User: The target is an HTH deoR-type domain-containing protein: MLPKERRRWIELEIMNQGKVDIEKLSKQLNVSAMTIRRDLAELEKEGKVVRIYGGAIYPKSLIQETPYIEKKGKNIRQKKAIARRALEFIPKRANIILDSGTTTMEMAKLLKDREDLTIITNDIKIAAKLTESRLKLIVTGGELQNNVGTLYGWPTQEFLKNIHADIFFLGAHAVDIESGVTAPTFEKSFIKRLMIQAAETTWLLADSSKFNQKAFSFVCDLSILEGIITDSGLSKEEKNRYEDYVTICSVYGD

The starting binder is a nanobody: QVQLVESGGGMVQPGGSLRLSCAASGFNVRSNQVHWVRRAPGKGPEWVSTIRGWAGKNSYADSVEGRFTISRDNAKNTLYLQMNSLKPEDTALYYCAKMGLFSRKGELDYWGQGTQVTVSS

Modelled complex:
Amino acid sequence: MLPKERRRWIELEIMNQGKVDIEKLSKQLNVSAMTIRRDLAELEKEGKVVRIYGGAIYPKSLIQETPYIEKKGKNIRQKKAIARRALEFIPKRANIILDSGTTTMEMAKLLKDREDLTIITNDIKIAAKLTESRLKLIVTGGELQNNVGTLYGWPTQEFLKNIHADIFFLGAHAVDIESGVTAPTFEKSFIKRLMIQAAETTWLLADSSKFNQKAFSFVCDLSILEGIITDSGLSKEEKNRYEDYVTICSVYGD
Amino acid sequence: QVQLVESGGGMVQPGGSLRLSCAASGFNVRSNQVHWVRRAPGKGPEWVSTIRGWAGKNSYADSVEGRFTISRDNAKNTLYLQMNSLKPEDTALYYCAKMGLFSRKGELDYWGQGTQVTVSS
């Protein structure tokens, strides 16, 4: 078997099995373990595998933090539809925590003409949008994460530990059946957990692109959520699978 | 201070009915997911039914589907399990249980003491 043909065989095997073992490949292909290591090194240079101890796995990437400017225009129609649906779950005169994010920003835009709500947020951009509203607006304080526009740190944490809210609208970087809701950093996940703890109920707002994704740090299991509000991008089969663990509210016409 | 207290167990003949209660404190049953789990003699825990928050759909194990109904009374902060058409295989210690806010999938942190259901002639 030519080296190029062997590397193609290995590539297809890892795509089908999710991982490969150097010693097993050596036996299957009748070549030395060193030859297999060289093949995996070449495939890694091409971005087709990720090498691990004793083998390789199919490339997956954890969701990472991105600047606000890169997110703000993506899936805007879906985010607006999700935000509109979310309003239906707000009690009259509620104390609401709005998570940082672009979807919760769309929610803030829809709430700005209300007068009966208290809005609590750690997102400076949401706070700025609501400065001329008649809402009672509470901004957590803390240190600002530049380019994301989120307040964090000890003052944010202390504030959140000492409040109670009716409902929290959680934004997500990543949603997965096995991993639950995850965030790209410990700091983000810790703040989100404090918001969950402060609220009577939590709804996740996540467009369909966030599903079947995993980030670095655990926020919560899906069963903790009252539900997930998403667009129509999930297949019927995917929606049914998630509904074993959490209520899915799909919005249509996007 | 989450607390769950089961009651309503007892002895019943095959084909009979029982209604179990789970009195909850430290959280609102209106907005929380709670489970019924049973443990038959010599067996591990078996999930029976789940009630979800106000927007959610209830679910049941295949072995009890159509015979058992989970419900709640939000004013009393109490869950119920109505068990109809009982079989000897339903003999077990029945618990209500709840996940902690930050538990991983499949971890139930809060349990009641259980109530015994015995189905025999």

Where do they meet?

Advisor: All structures and binding outcomes here come from prediction rather than measurement. Numbering runs sequentially along each chain, not by an antibody scheme. The binder's CDR3 lies against target residues including Ile177, Glu178, Arg193, Phe218 and Asp221. CDR2 meets the target around Trp203, Glu226 and Tyr245, and CDR1 reaches its Glu200.

User: Where does S103N+K105I stand relative to the starting design?

Advisor: Binder Ser103 grazes target Phe218 and Asp221. Binder Lys105 rests against target Ile177, Glu178 and Tyr245, with a salt bridge to Glu178 and a backbone hydrogen bond to Asp221. The design is predicted to fall far behind, so the start remains the running best. No reliable pose emerges. Losing the salt bridge may be responsible, but the swaps aren't separated.

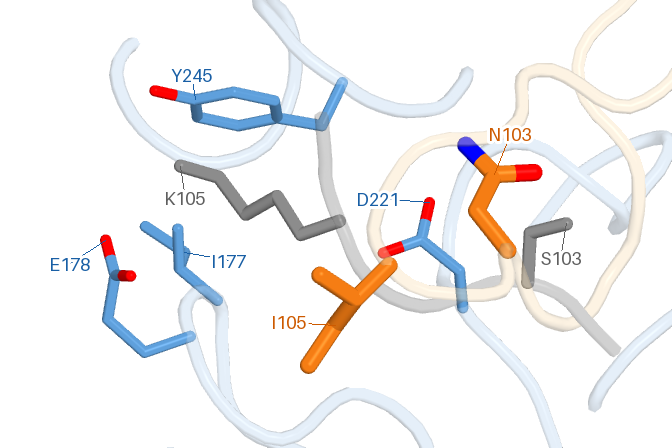
S103N+K105I is overlaid on the earlier pose near Ile177, Glu178, Asp221 and Tyr245, with old side chains gray, new ones orange and target residues blue. Each close-up shows one of several predicted models, with close polar atoms joined by dashes; the text counts only contacts that most of the models share.

User: Would you keep F102L or drop it?

Advisor: Binder Phe102 lies against target Arg193 and Ile196. Drop it; predicted binding suffers. The binder's placement is uncertain, though the smaller leucine may cover this helix less well in this design.

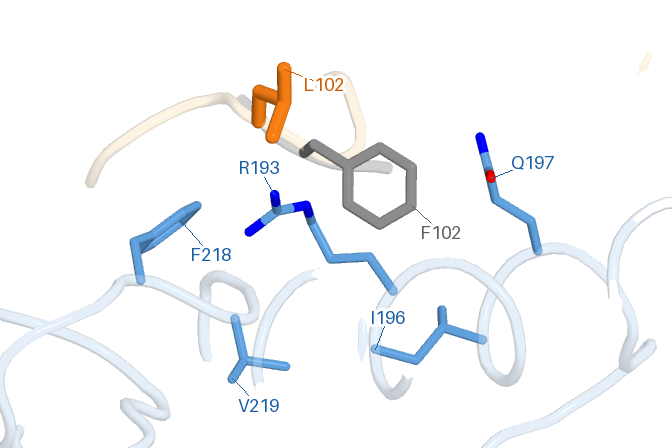
F102L is shown beside target Arg193, Ile196 and Phe218.

User: Is W54I expected to enhance or reduce affinity?

Advisor: Trp54, in CDR2, leans on target Glu226 and makes a backbone hydrogen bond to it. The swap is expected to enhance affinity and joins the running best. Ile54 keeps the bond without the packing, and binder Asn28 now rests against target Glu200. A smaller side chain may let the loops settle better.

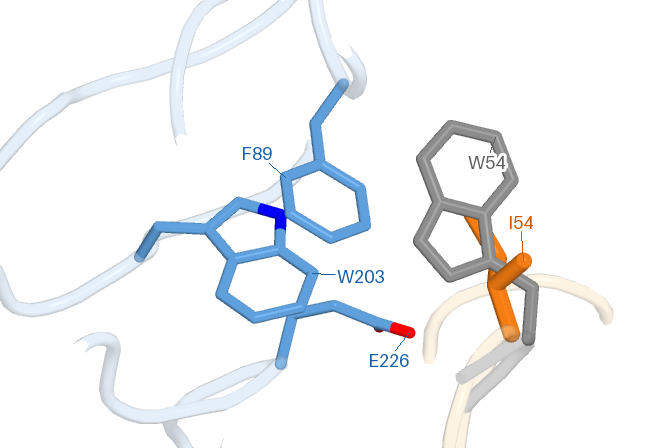
W54I is shown with target Phe89, Trp203 and Glu226.

User: Is the I54Y design predicted to be a stronger binder than the running best?

Advisor: Binder Ile54 holds that backbone bond to target Glu226. No, it is predicted to be far weaker. There is no dependable pose, but a bulky ring may suit this spot poorly.

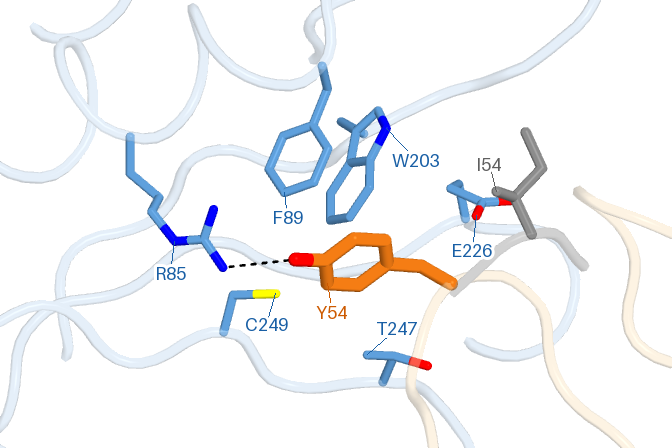
I54Y appears among target Phe89, Trp203, Glu226 and Thr247.

User: Where does N32L+G100N stand against the running best?

Advisor: Asn32 in CDR1 brushes target Glu200, and Gly100 in CDR3 brushes target Ile224. The design is computed to be far behind, with no clear placement. Either swap could disturb the shape of its loop, and neither can be blamed alone.

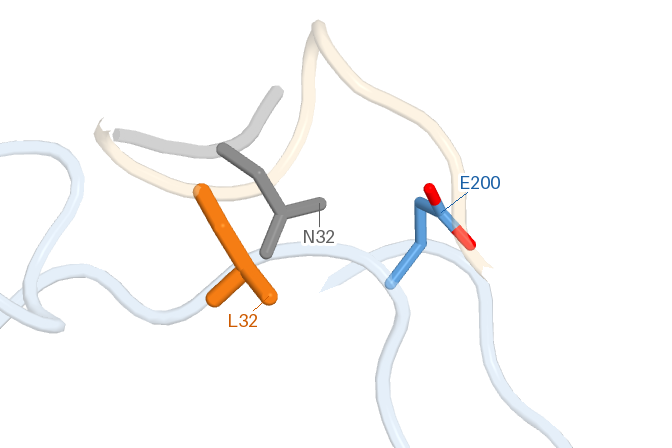
N32L is overlaid on the earlier pose beside target Glu200.

User: Should S31G be kept or dropped?

Advisor: In the running best, CDR1's Ser31 hydrogen-bonds to target Glu200. Drop it; modelled binding weakens. Gly31 only skims target Glu226. Binder Asn28 and Ala55 lose their packing against target Glu200 and Trp203 respectively, and binder Arg52 trades a bond to the backbone of target Tyr245 for one to Glu243. The serine hydroxyl probably helps position the binder.

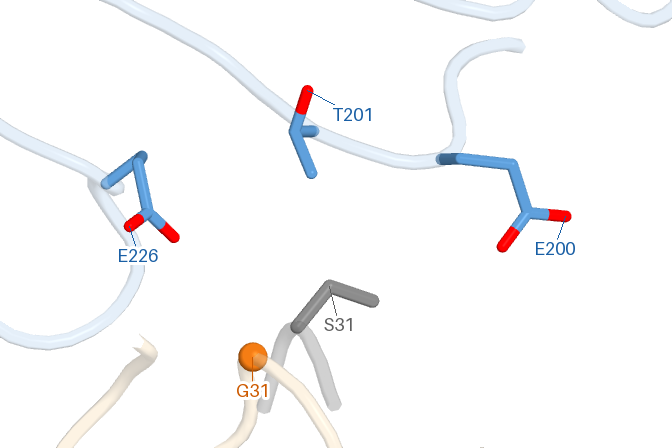
S31G is shown near target Glu200, Thr201 and Glu226.

User: Is R52F expected to raise or lower affinity?

Advisor: Arg52, in CDR2, hydrogen-bonds to the backbone of target Asp244 and Tyr245. The swap is expected to lower affinity sharply. No convincing pose remains, plausibly because phenylalanine cannot donate hydrogen bonds to backbone carbonyls as arginine does.

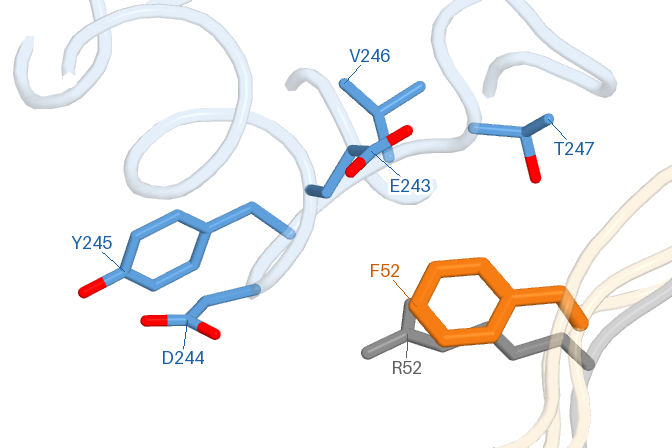
R52F appears alongside target Glu243, Asp244, Tyr245 and Val246.

User: Is I54F modelled as a stronger binder than the running best?

Advisor: Binder Ile54 meets target Glu226 through a backbone hydrogen bond. No, the prediction is weaker binding. Phe54 keeps the bond and adds packing against Glu226, much like tryptophan. All three aromatics trail isoleucine, suggesting that compact shape matters more than added contact.

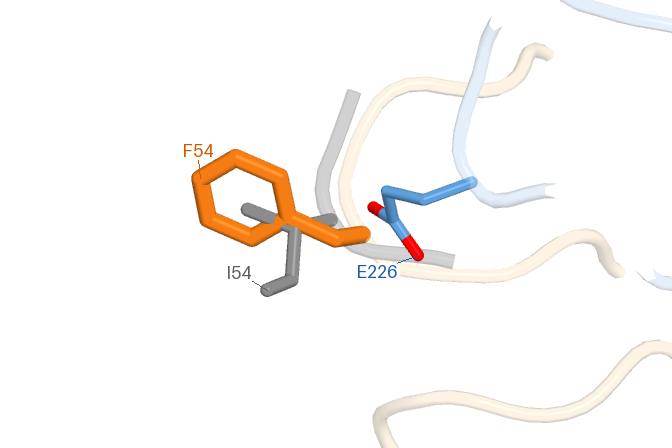
I54F is shown beside target Glu226.

User: How does R52Y+L101V compare with the running best?

Advisor: Binder Arg52 bonds to the target backbone at Asp244 and Tyr245, while CDR3's Leu101 touches target Gln197. The design is predicted to trail badly and cannot be placed reliably. That fits a need for arginine at 52, though the shorter valine may contribute.

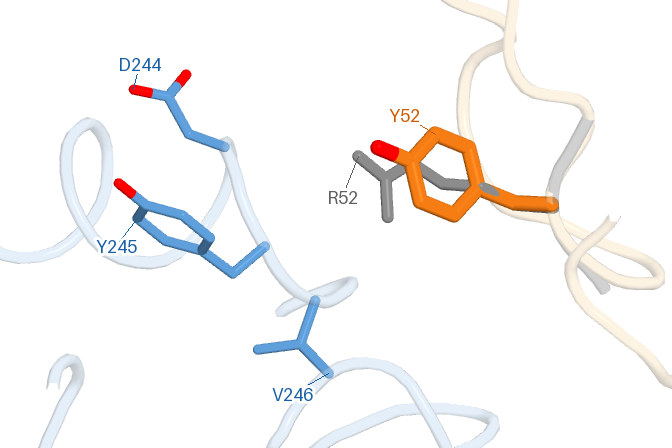
R52Y is overlaid on the earlier pose near target Asp244, Tyr245 and Val246.

User: Would you keep A55S?

Advisor: Ala55, in CDR2, sits against target Trp203 and makes a backbone hydrogen bond to target Glu226. Drop it; predicted binding suffers greatly. The pose is unresolved, but a hydroxyl may be costly to bury against that nonpolar ring.

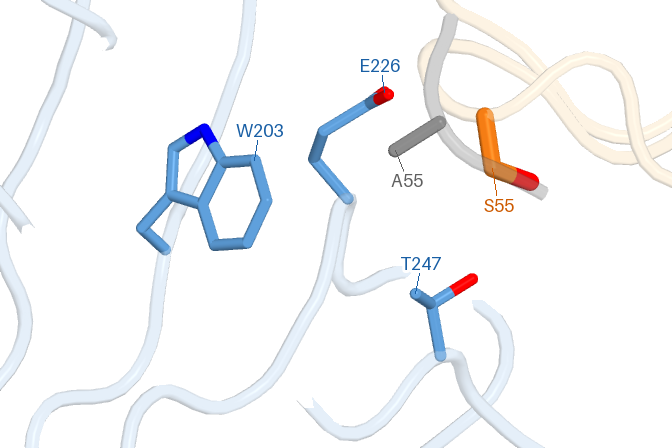
A55S is overlaid on the earlier pose by target Trp203, Glu226 and Thr247.

User: And is A55L expected to enhance or reduce affinity?

Advisor: It replaces the same alanine by target Trp203 and Glu226. It is expected to do neither, so alanine stays. Leu55 preserves those contacts and also reaches target Phe89. Nonpolar character seems more important here than size.

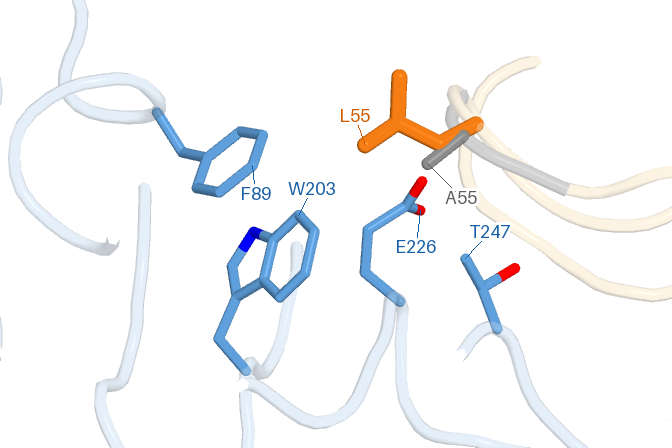
A55L is shown with target Phe89, Trp203 and Glu226.

User: Is the M99P design predicted to be stronger than the running best?

Advisor: Met99, in CDR3, lies against target Asp221. Yes, it is predicted to be stronger, and it becomes the running best. Pro99 only grazes target Ser223, so contacts don't explain the gain. Proline restricts the backbone and may hold the loop in a useful shape.

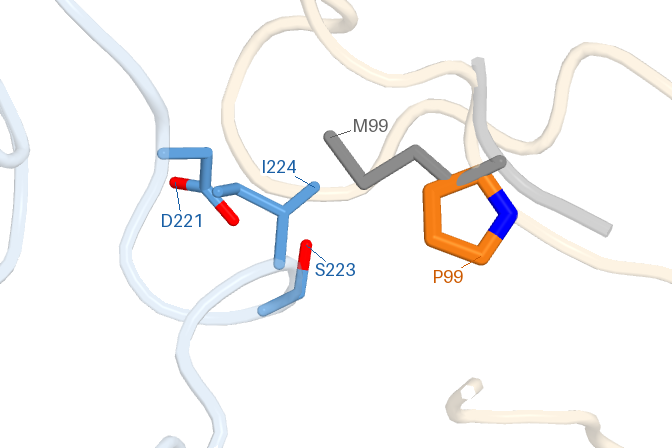
M99P appears near target Asp221, Ser223 and Ile224.

User: Where does G100D stand relative to that design?

Advisor: Binder Gly100 makes faint contact with target Ile224. The swap puts it far behind in predicted binding. Asp100 touches Ile224 just as lightly, so contacts offer no explanation. The loop may need glycine's backbone freedom, which would also fit the design containing G100N.

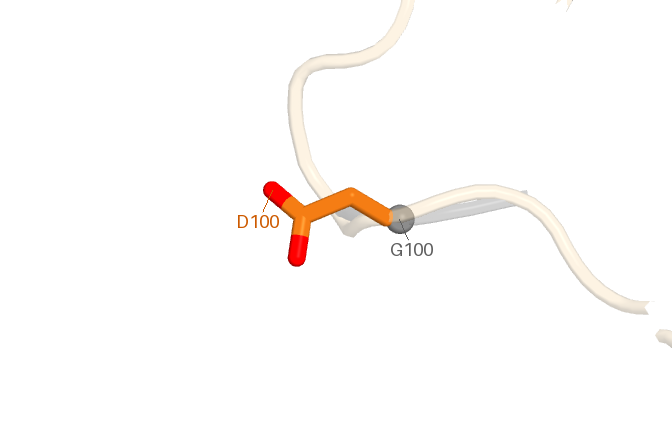
G100D is shown with no target residue near enough to draw.

User: With Pro99 in place, would you keep A55L or drop it?

Advisor: Binder Ala55 still touches target Trp203 and bonds to target Glu226. Either way; computed binding hardly shifts, and alanine stays. Leucine again keeps those contacts and adds target Phe89, apparently to no net benefit.

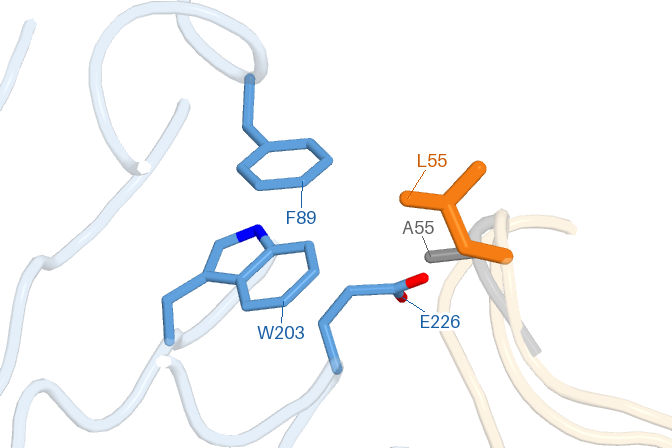
A55L appears beside target Phe89, Trp203 and Glu226.

User: Is N58I+F102L expected to enhance or reduce affinity?

Advisor: CDR2's Asn58 has no lasting target contact, and binder Phe102 now rests on target Arg193. The pair is expected to enhance affinity, and both swaps carry forward. Ile58 also lacks a steady contact, while Leu102 stays on Arg193.

Elsewhere, binder Lys57 gains a salt bridge to target Glu243, and binder Arg52 and Leu101 gain packing against target Val246 and Arg193 respectively. Arg52 loses its bond to target Asp244, and binder Ala55 leaves target Trp203. The interface may be settling differently. F102L alone is unfavorable in the starting design, but the background differs, so neither swap can take the credit.

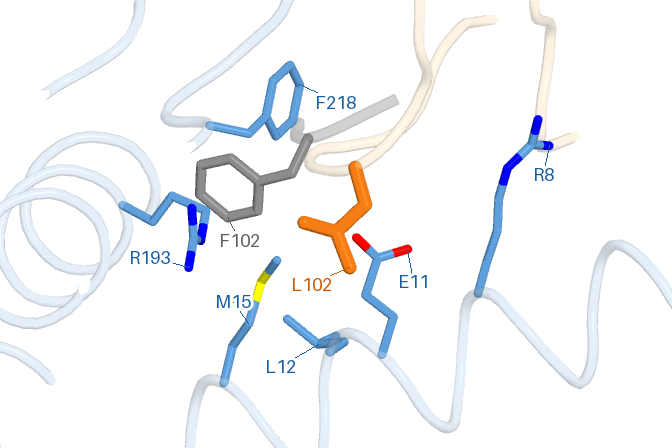
F102L is shown near target Arg193 and Phe218, with the old binder laid onto the new pose.

User: Is L102F+K105R predicted to be a stronger binder than the running best?

Advisor: Binder Leu102 touches target Arg193, and binder Lys105 retains its contacts with target Ile177, Glu178, Asp221 and Tyr245. No, it is modelled as weaker. Phe102 adds target Ile196. Arg105 keeps the salt bridge and hydrogen-bonds to Tyr245, but loses the Glu178 packing and the backbone bond to Asp221. Binder Gln33 and Leu101 also leave target Ser223 and Arg193 respectively. Lysine may fit better than the bulkier arginine, though the paired swap leaves that uncertain.

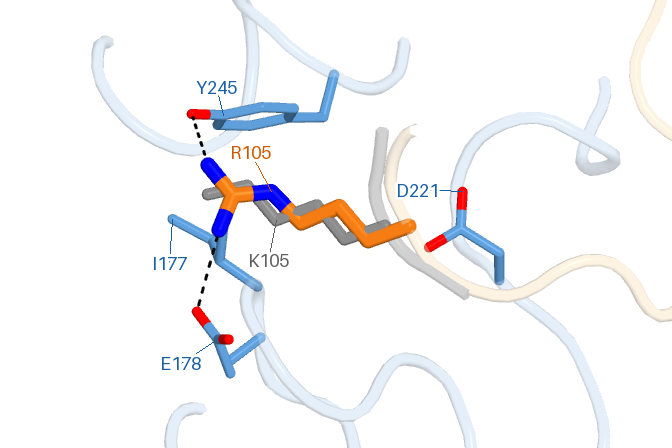
K105R appears among target Ile177, Glu178, Asp221 and Tyr245.

User: Where does L102Y stand against the running best?

Advisor: Binder Leu102 lies against target Arg193. The design is predicted to be about level, so leucine stays. Tyr102 makes the same contact, suggesting that either a ring or an aliphatic chain can lie along that arginine.

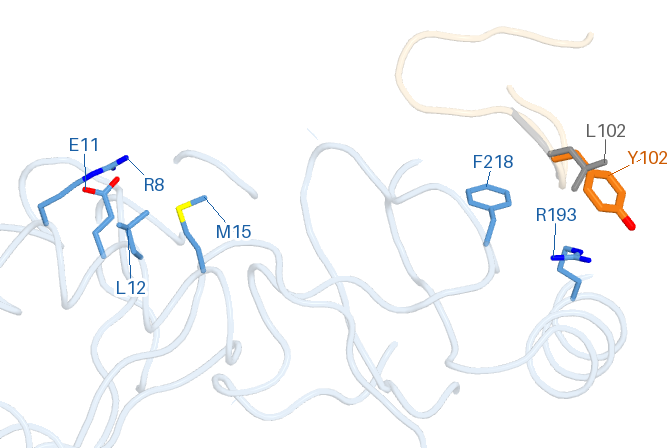
L102Y is shown with target Met15, Arg193 and Phe218.

User: Which design is best overall?

Advisor: It carries W54I+N58I+M99P+F102L: QVQLVESGGGMVQPGGSLRLSCAASGFNVRSNQVHWVRRAPGKGPEWVSTIRGIAGKISYADSVEGRFTISRDNAKNTLYLQMNSLKPEDTALYYCAKPGLLSRKGELDYWGQGTQVTVSS

It is predicted to bind far better than the start, with moderate confidence in the modelled interface.

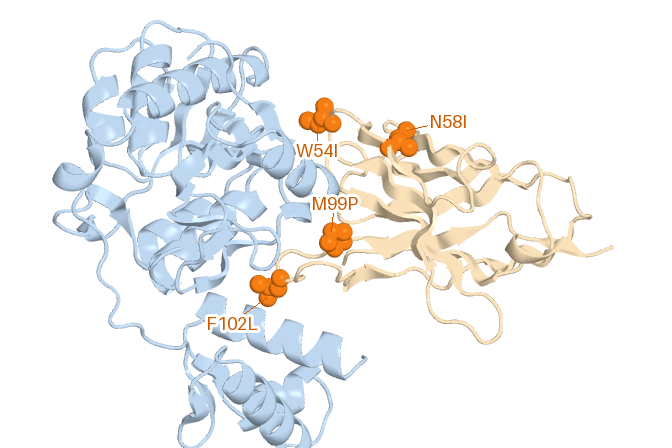
The whole final complex shows the target in pale blue and the binder in pale orange, with side chains that differ from the start as orange spheres.

User: What does this target want from a binder?

Advisor: The predictions favor positive charges and hydrogen-bond donors facing its acidic residues and exposed backbone. Binder Lys105 pairs with target Glu178, and binder Lys57 with target Glu243. Binder Arg52 bonds to the target backbone at Glu243 and Tyr245, while binder Asn28 and Ser31 bond to target Glu200.

For packing, they favor a compact isoleucine at binder position 54, by target Thr201 and Glu226, and proline at 99, by target Ser223. Binder Leu101 and Leu102 cover the target helix around Arg193, with tyrosine tolerated at 102, and binder Arg104 lies on target Phe218. Binder position 55 accepts nonpolar alanine or leucine, while the separate role of Ile58 is unresolved.

On the binder, the predictions argue against aromatics at 52 or 54, serine at 55, glycine at 31 and aspartate at 100. Replacing Lys105 also looks unfavorable, although that evidence comes only from paired swaps.